# Antibody Fv variants against a Bacillaceae DUF3846 domain-containing protein

The site on this DUF3846 domain-containing protein from Bacillaceae posed a mixed chemical problem. Its strands offered nonpolar side chains, while nearby loops carried acidic and other polar groups, which are costly to strip of water unless a binder supplies new partners.

Target sequence: MAKISALVLKPERDFAAKSVPSDPQGIQKFVGGSPIMTRLVDGIVVVSNESATENDPLNFTIFQRHNDHVHELGKLYGDAVFAAESDKGLTSLDKDQKQAVKEWFQFGRDRLLLNE

Starting Fv: VH: EVQLLESGGGLVQPGGSLRLSCAASGFTFSSYPMSWVRQAPGKGLEWVSSISIIGPSAYYADSVKGRFTISRDNSKNTLYLQMNSLRAEDTAVYYCARLNGKPDINPKDGPVWGQGTTVTVSS VL: QAVLTQPASLSASPGASASLTCTLRSGFSVAFFNVYWYQQKPGSPPQYLLRYQSDSDKQQGSGVPSRFSGSKDASANAGILLISGLQSEDEADYYCMIRQLFWAVFGGGTKLTVL

Here is the predicted structure of the unmutated complex.
């Protein structure tokens, strides 16, 4: 099974660069349930557990800046896997994409800030 | 048996307000995120709003942001939708729905829909 | 933003099979979503039929006959609802849905006519 270079982020932990399976069944073991893919920016996606709720540990809150305003988009619970998006689903993050993911958390580990 | 029963629909003029209620029974209401979905006459289903289990996190379709407010009272097993500044395009049947998967281990209980309540916005 | 596309209508004969497609657009891979299916008859609310992620991760709605089944067509990037042994009561509108992290996306619906 094909593996990809990803960033794994568990609640209250630092990023871990890991080689993870690229298929949904393989990724299911890393997110703890049925995967859900959320498109971010720069060809980057985050995969998480569709069934996670506030009863699971909070990982981070996603914010987006529009013009001069910052809006909370929502909260992600449980484990998260950041990967690059391809026509077939997931592919490896490159060096610039890994840096971009880390920079989204520049204002705190518990908040991910996307620009327009 | 799992039931969702909406109420509060009616005829209202543009710019008016309505408050919809949804009484839930037959399941642990406080364990599920809840949603409102609407269907305009002759049209498809459109997600309107969702609310988290405790209720501080709420999400809205762009077409209703700033005008609609979703809320819940877990002690009364009731979901609400406050609709302000109503427009003709808000005319629809409004469904209360449990769309998210159950967070505990009761996997055979999937999404559930109410019977709907009709909102008509007309002069 | 994810978009689900369904054909507006489909006709099939009693006893035959109908294959209803739900195509995920905008570059998302259907492989990473549960596809939920709903049946709606005139004047009634939608009713949950099933969800399908994979053969090992799926769920039939309560009381839904086994002749309704879900699958995915990876090459078309689509969820599939298969209805075998079509009966006249299967004539209805059918909607697919996926969840995004904070909202839901519905397909436009397919009107199935059983002739």
């Amino acid at each position: 099974m094909a593996k990809i270079s990803a960033l794994v982020l568990k609640p209250e932990r630092d990023f871990a660069a890991k080689s993870v399976p690229s298929d949904p069944q393989g990724i299911q073991k890393f997110v703890g349930g049925s995967p859900i893919m959320t498109r971010l920016v720069d060809g980057i996606v985050v995969v998480s557990n569709e069934s996670a709720t506030e009863n699971d540990p909070l990982n981070f809150t996603i914010f987006q800046r529009h013009n001069d305003h910052v809006h909370e988009l929502g909260k992600l619970y449980g484990d998260a896997v950041f990967a690059a998006e391809s026509d077939k689903g997931l592919t490896s993050l490159d060096k610039d994409q890994k840096q971009a993911v880390k920079e989204w958390f520049q204002f705190g580990r518990d908040r991910l800030l996307l620009n327009e | 048996e799992v039931q969702l029963l909406e109420s509060g629909g009616g005829l209202v003029q543009p710019g008016g307000s309505l408050r919809l209620s949804c009484a839930a029974s037959g399941f642990t209401f406080s364990s599920y995120p809840m949603s409102w979905v609407r269907q305009a006459p002759g049209k498809g289903l459109e997600w309107v709003s969702s609310i988290s289990i405790i209720g501080p996190s709420a999400y809205y379709a762009d077409s209703v942001k700033g005008r609609f407010t979703i809320s819940r009272d877990n002690s009364k097993n009731t979901l609400y939708l406050q609709m302000n500044s109503l427009r003709a395009e808000d005319t629809a049947v409004y469904y209360c729905a449990r769309l998210n998967g159950k967070p505990d281990i009761n996997p055979k209980d999937g999404p559930v829909w109410g019977q709907g309540t009709t909102v008509t916005v007309s002069s | 933003q994810a978009v689900l596309t369904q054909p507006a209508s489909l006709s099939a004969s009693p006893g035959a099979s109908a294959s209803l497609t739900c195509t995920l657009r905008s570059g998302f891979s259907v492989a990473f979503f549960n596809v939920y299916w709903y049946q709606q008859k005139p004047g009634s609310p939608p009713q949950y039929l099933l969800r399908y992620q994979s053969d090992s991760d799926k769920q039939q709605g309560s009381g839904v006959p086994s002749r309704f089944s879900g699958s995915k067509d990876a090459s078309a990037n689509a969820g599939i609802l298969l209805i075998s042994g079509l009966q006249s009561e299967d004539e209805a509108d059918y909607y697919c849905m996926i969840r995004q992290l904070f909202w839901a996306v519905f397909g436009g619906g397919t009107k199935l006519t059983v002739l």

All structures and effects on binding described here were computed, not measured. Binder residues carry H: or L: for the heavy or light chain, and target residues have no prefix. Numbering is sequential along each chain.

1. The change H:P33N/L:S54N was made, and the outcome was a large decline in predicted binding. In the starting design, H:P33 in CDR-H1 only grazed T53, as L:S54 in CDR-L2 did Q25. The variant could not be placed reliably on the target. Such marginal contacts did not explain the loss, and neither change could be blamed alone.

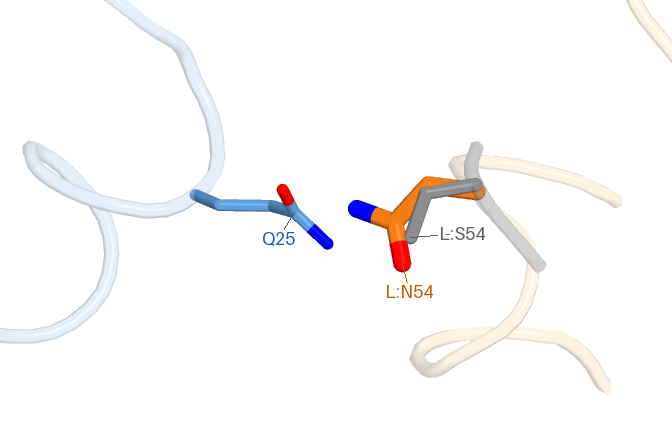
L:S54N is shown beside Q25, with the old side chain gray, the new one orange and the target residue blue. Only one of the repeated predictions is pictured each time, with dashes for its possible hydrogen bonds; the description keeps to bonds found in a majority of the models.

2. Variant L:L101D gave a large loss of predicted affinity. The CDR-L3 leucine had rested against L76, and with aspartate no dependable complex emerged. A carboxylate was probably too costly to bury in this nonpolar spot.

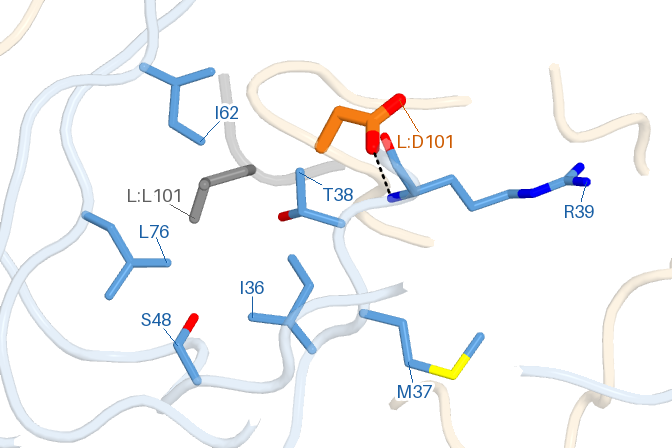
L:L101D is shown with I36, M37, T38, R39, S48, I62 and L76.

3. H:I54S was evaluated and was predicted to bind more strongly than the running best. This CDR-H2 position already hydrogen-bonded to E54 through its backbone. Serine kept that bond and added one from its hydroxyl, plausibly making a better neighbor for the carboxylate than a branched hydrocarbon. This design became the running best.

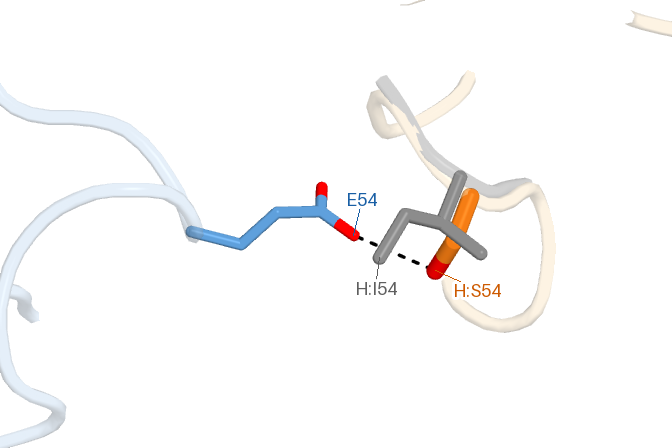
H:I54S is shown next to target E54.

4. With L:L101H installed, the design was modelled as an inferior binder. In the running best, leucine lay loosely among I36, T38, S48, I62, K75 and L76. Histidine pressed against I36 and hydrogen-bonded to T38 and S48, but those bonds apparently did not repay the cost of accommodating a rigid, polar ring.

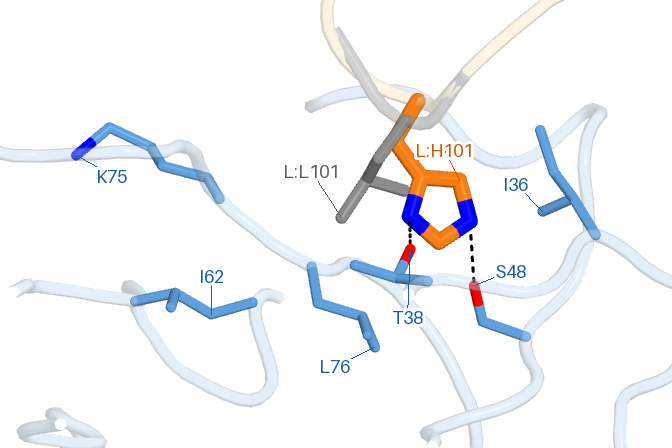
L:L101H is shown among I36, T38, S48, I62, K75 and L76.

5. The H:S57R/H:P103R/L:F102T variant roughly kept its predicted affinity. H:S57 in CDR-H2 had skimmed E72 and K75, whereas arginine lay against K75, bringing like charges together. In CDR-H3, H:P103R loosened the contact with S51. In CDR-L3, L:F102 had covered L73, G74 and K75; threonine retained G74 and hydrogen-bonded to the L73 backbone. Elsewhere, L:F32 gained a main-chain hydrogen bond with M37. Gains and losses may have cancelled, and the changes were not kept.

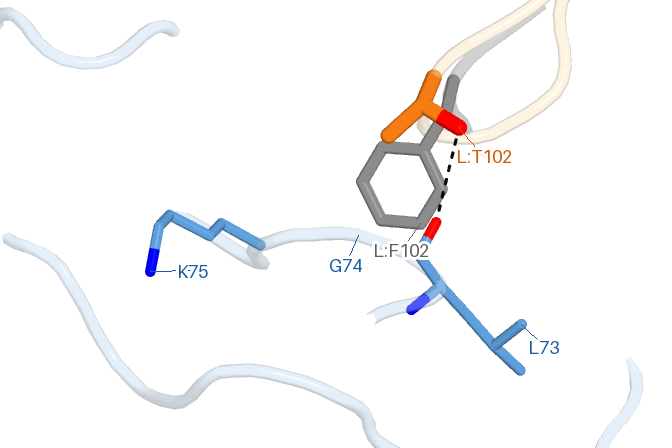
L:F102T is shown with L73, G74 and K75.

6. Where H:P33Q/L:Y36N was made, computed affinity slipped. H:P33 had rested on T53, and L:Y36 in CDR-L1 had leaned on and hydrogen-bonded to E50. Neither replacement held a lasting contact, and L:D57 lost a hydrogen bond to Q28. Asparagine was probably too short to reach E50, although the heavy-chain change may also have contributed.

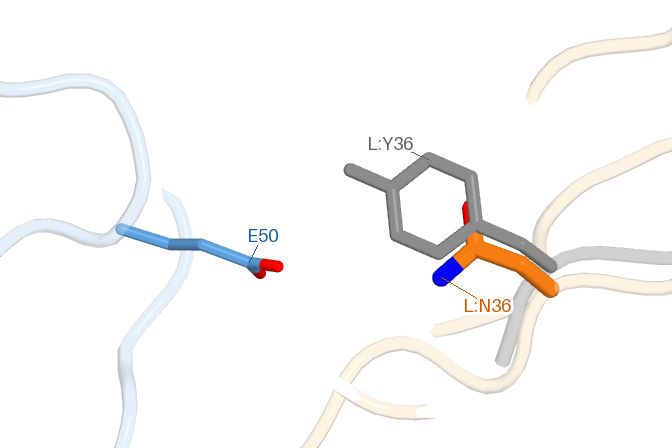
L:Y36N is shown beside E50.

7. The change H:S54K left predicted binding about the same. Lysine preserved the backbone bond to E54 and lay against that residue in place of serine's side-chain hydrogen bond. The hydroxyl therefore seemed replaceable, perhaps because a flexible, positive side chain also suited the acid. The running best retained serine.

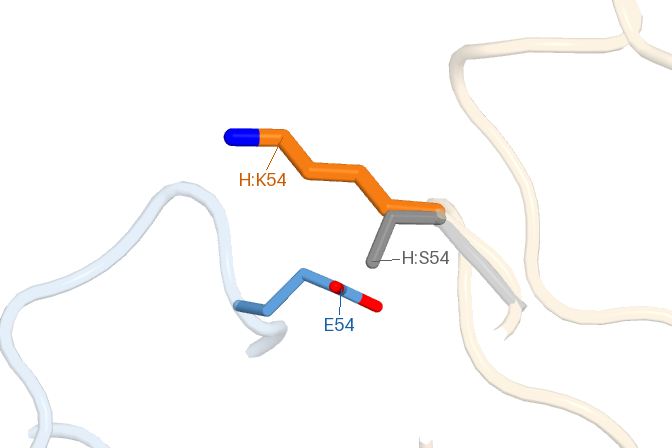
H:S54K is shown next to target E54.

8. Variant H:S54E/H:G101P/L:F32S brought a large loss of predicted affinity, and its binding mode could not be modelled with confidence. Previously, H:S54 had bonded to E54, H:G101 in CDR-H3 had brushed S51, and L:F32 in CDR-L1 had nestled among D23, P24, P35, M37, G89 and L90. Repulsion from E54, a constrained loop and lost aromatic packing were all plausible causes that this design could not separate.

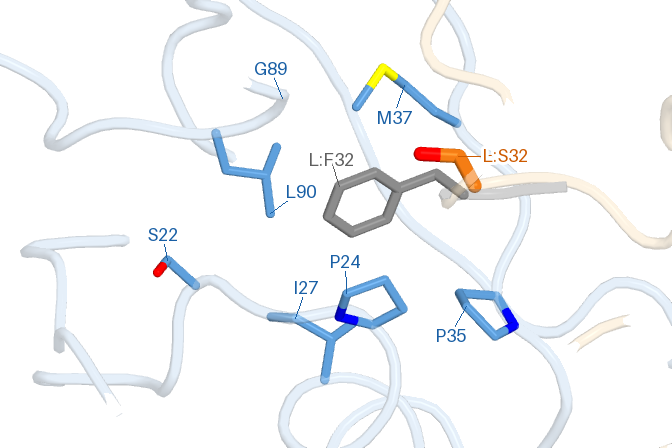
L:F32S, laid onto the earlier design's pose, is shown with S22, P24, I27, P35, M37, G89 and L90.

9. When evaluated, H:P56S/H:I105N/L:W103S was predicted to bind far more strongly than the running best. H:P56 in CDR-H2 had made no persistent contact, while serine hydrogen-bonded to E54. The other positions, in CDR-H3 and CDR-L3, had no stable hold on the target before or after. The new bond may have helped, but so may indirect effects on loop shape. All three changes were carried forward.

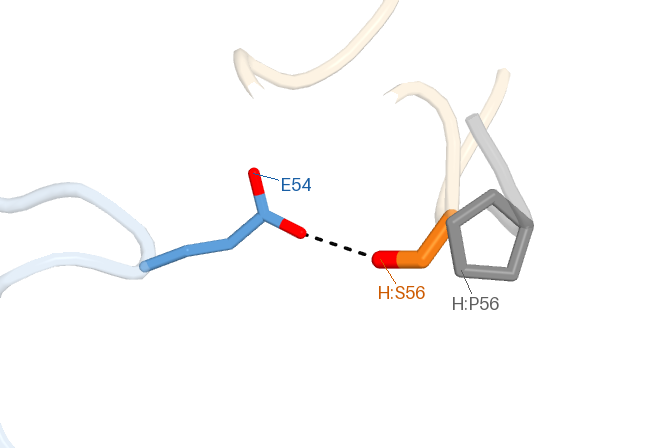
H:P56S is shown beside E54.

10. With H:I53S/L:F32W/L:N34S installed, the design was expected to be an inferior binder. H:S53 in CDR-H2 kept the backbone bond to E54 but lost isoleucine's packing there. L:W32 occupied much the same patch as phenylalanine, adding S22 and V47 while leaving G89. In CDR-L1, L:N34S preserved a hydrogen bond to E50 but gave up packing on it and a bond to target S34. The larger ring either failed to offset these losses or added a cost itself.

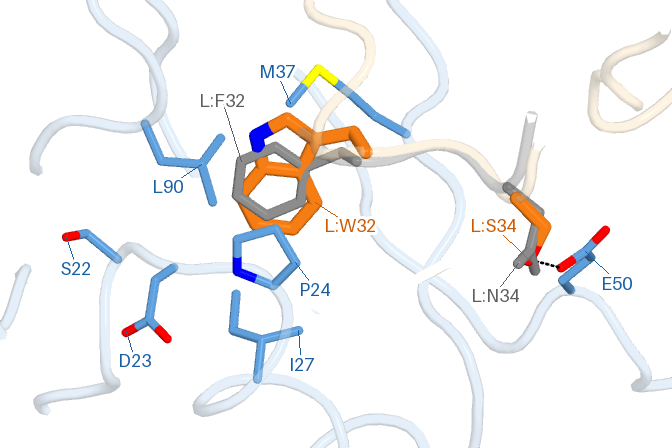
L:F32W and L:N34S are shown with S22, D23, P24, I27, M37, E50 and L90.

11. The L:G27K/L:D57T variant lost predicted affinity by a wide margin. The backbone of L:G27 in CDR-L1 had hydrogen-bonded to R39, and L:D57 in CDR-L2 to S34. Both bonds disappeared, leaving lysine in glancing contact with R39 and E85, and threonine with Q28 and S34. Glycine may have allowed a backbone shape that lysine disfavored, and threonine may have lacked aspartate's reach.

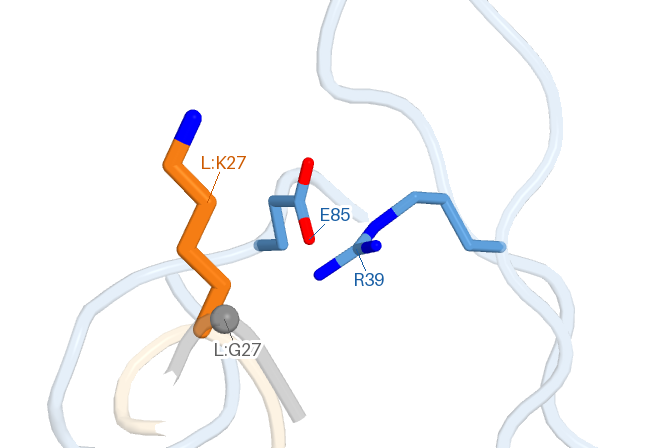
L:G27K is shown with R39 and E85.

12. Where L:L101Y was made, modelled affinity fell. Leucine had contacted L76, whereas tyrosine settled against T38. Together with the aspartate and histidine results, this suggested a space best suited to a medium-sized aliphatic side chain.

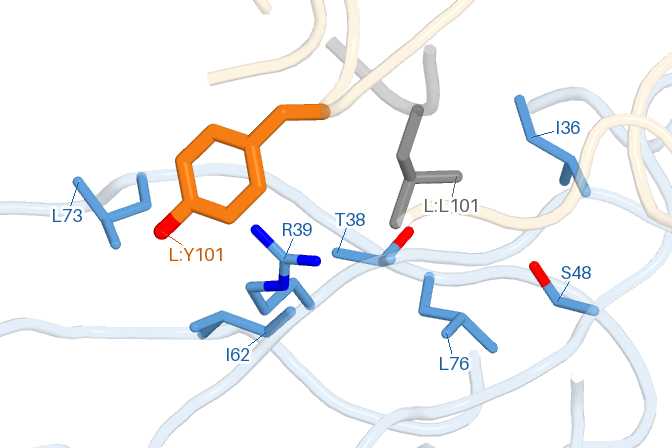
L:L101Y is shown among I36, T38, R39, S48, I62, L73 and L76.

13. The change L:S29Y/L:F102Q was made, and the predicted outcome was an improvement. L:S29 in CDR-L1 had scarcely reached K88 and G89; tyrosine spread across M37, E85, S86, K88 and G89 and hydrogen-bonded to the S86 backbone. L:Q102 gave up phenylalanine's contacts with I62, L73 and G74 but stayed against K75 and bonded to its backbone. Elsewhere, H:Y59 gained packing and a hydrogen bond with E72, and L:F32 a main-chain bond with M37. The bonds from H:S56 to E54 and L:G27 to R39 were lost, as was the contact of L:L101 with L76. Tyrosine's broad footprint was a plausible contributor, though it was not tested alone. Both changes entered the running best.

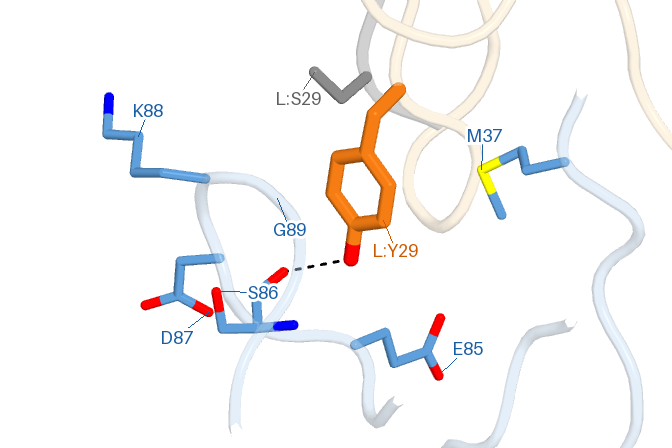
L:S29Y is shown with M37, E85, S86, D87, K88 and G89.

14. Variant H:S54I/H:Y59N/L:Q53F gave a large loss of predicted affinity. Isoleucine still contacted E54 but lacked serine's side-chain bond. H:Y59 in CDR-H2 had bonded to E72 and covered E72 and G74, whereas asparagine merely grazed L73. In CDR-L2, L:Q53F extended a contact with P35 to P24. H:S52 and H:S56 gained interactions with E54, but L:F32 lost its backbone bond to M37 and L:L101 its packing on I62. Isoleucine had already fared worse than serine in design 3, and removing the tyrosine may have compounded the cost.

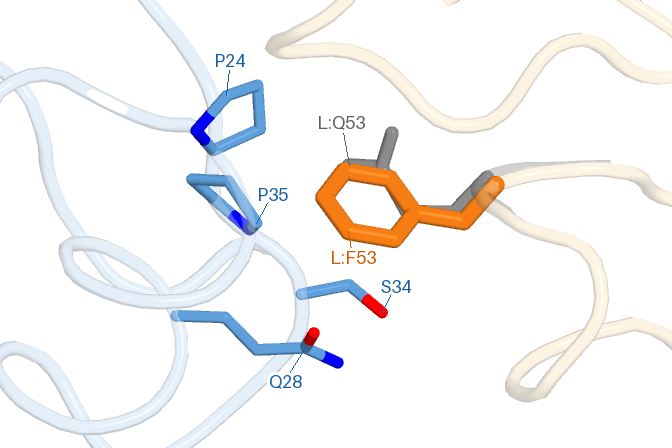
L:Q53F is shown with P24, Q28, S34 and P35.

Design 13 was the best overall. It carried H:I54S/H:P56S/H:I105N and L:S29Y/L:F102Q/L:W103S, had a confidently modelled interface, and was predicted to bind far better than the start.

Final Fv: VH: EVQLLESGGGLVQPGGSLRLSCAASGFTFSSYPMSWVRQAPGKGLEWVSSISISGSSAYYADSVKGRFTISRDNSKNTLYLQMNSLRAEDTAVYYCARLNGKPDNNPKDGPVWGQGTTVTVSS VL: QAVLTQPASLSASPGASASLTCTLRSGFYVAFFNVYWYQQKPGSPPQYLLRYQSDSDKQQGSGVPSRFSGSKDASANAGILLISGLQSEDEADYYCMIRQLQSAVFGGGTKLTVL

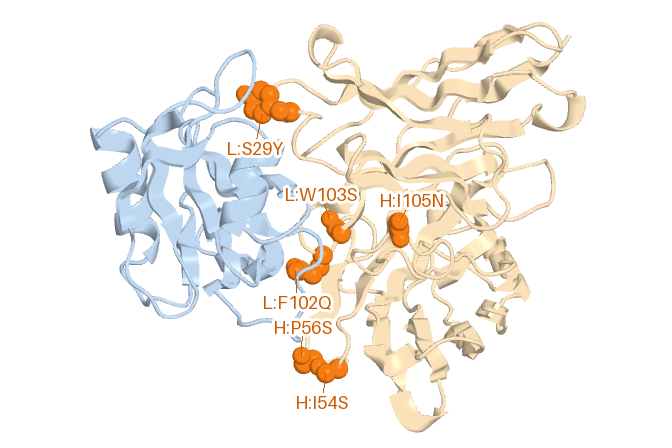
The final complex is shown with the target pale blue, the binder pale orange and side chains that differ from the start as orange spheres.

The predictions favored a binder that combined broad packing with polar partners for the target's glutamates. Aromatic CDR-L1 residues supplied much of the packing: L:F28 on R39, L:Y29 on the E85–G89 loop, L:F32 around P24, P35 and M37, and L:F33 on I36 and M37. Leucine was preferred at L:101, while L:102 accepted polar residues that bonded to the target's backbone. E50 was met by the donors L:N34 and L:Y36 and a salt bridge from L:R99, and E72 by H:Y59. E54 was held by the CDR-H2 backbone and the hydroxyls of H:S52 and H:S54, with lysine tolerated at H:54.

The clearest things to avoid, by these predictions, were an acid or a polar ring at L:101 and isoleucine at H:54. Shortening H:I53, H:Y59, L:F32, L:N34 or L:Y36, or replacing H:P33, L:G27 or L:D57, also looked unfavorable, although that evidence came only from combined changes.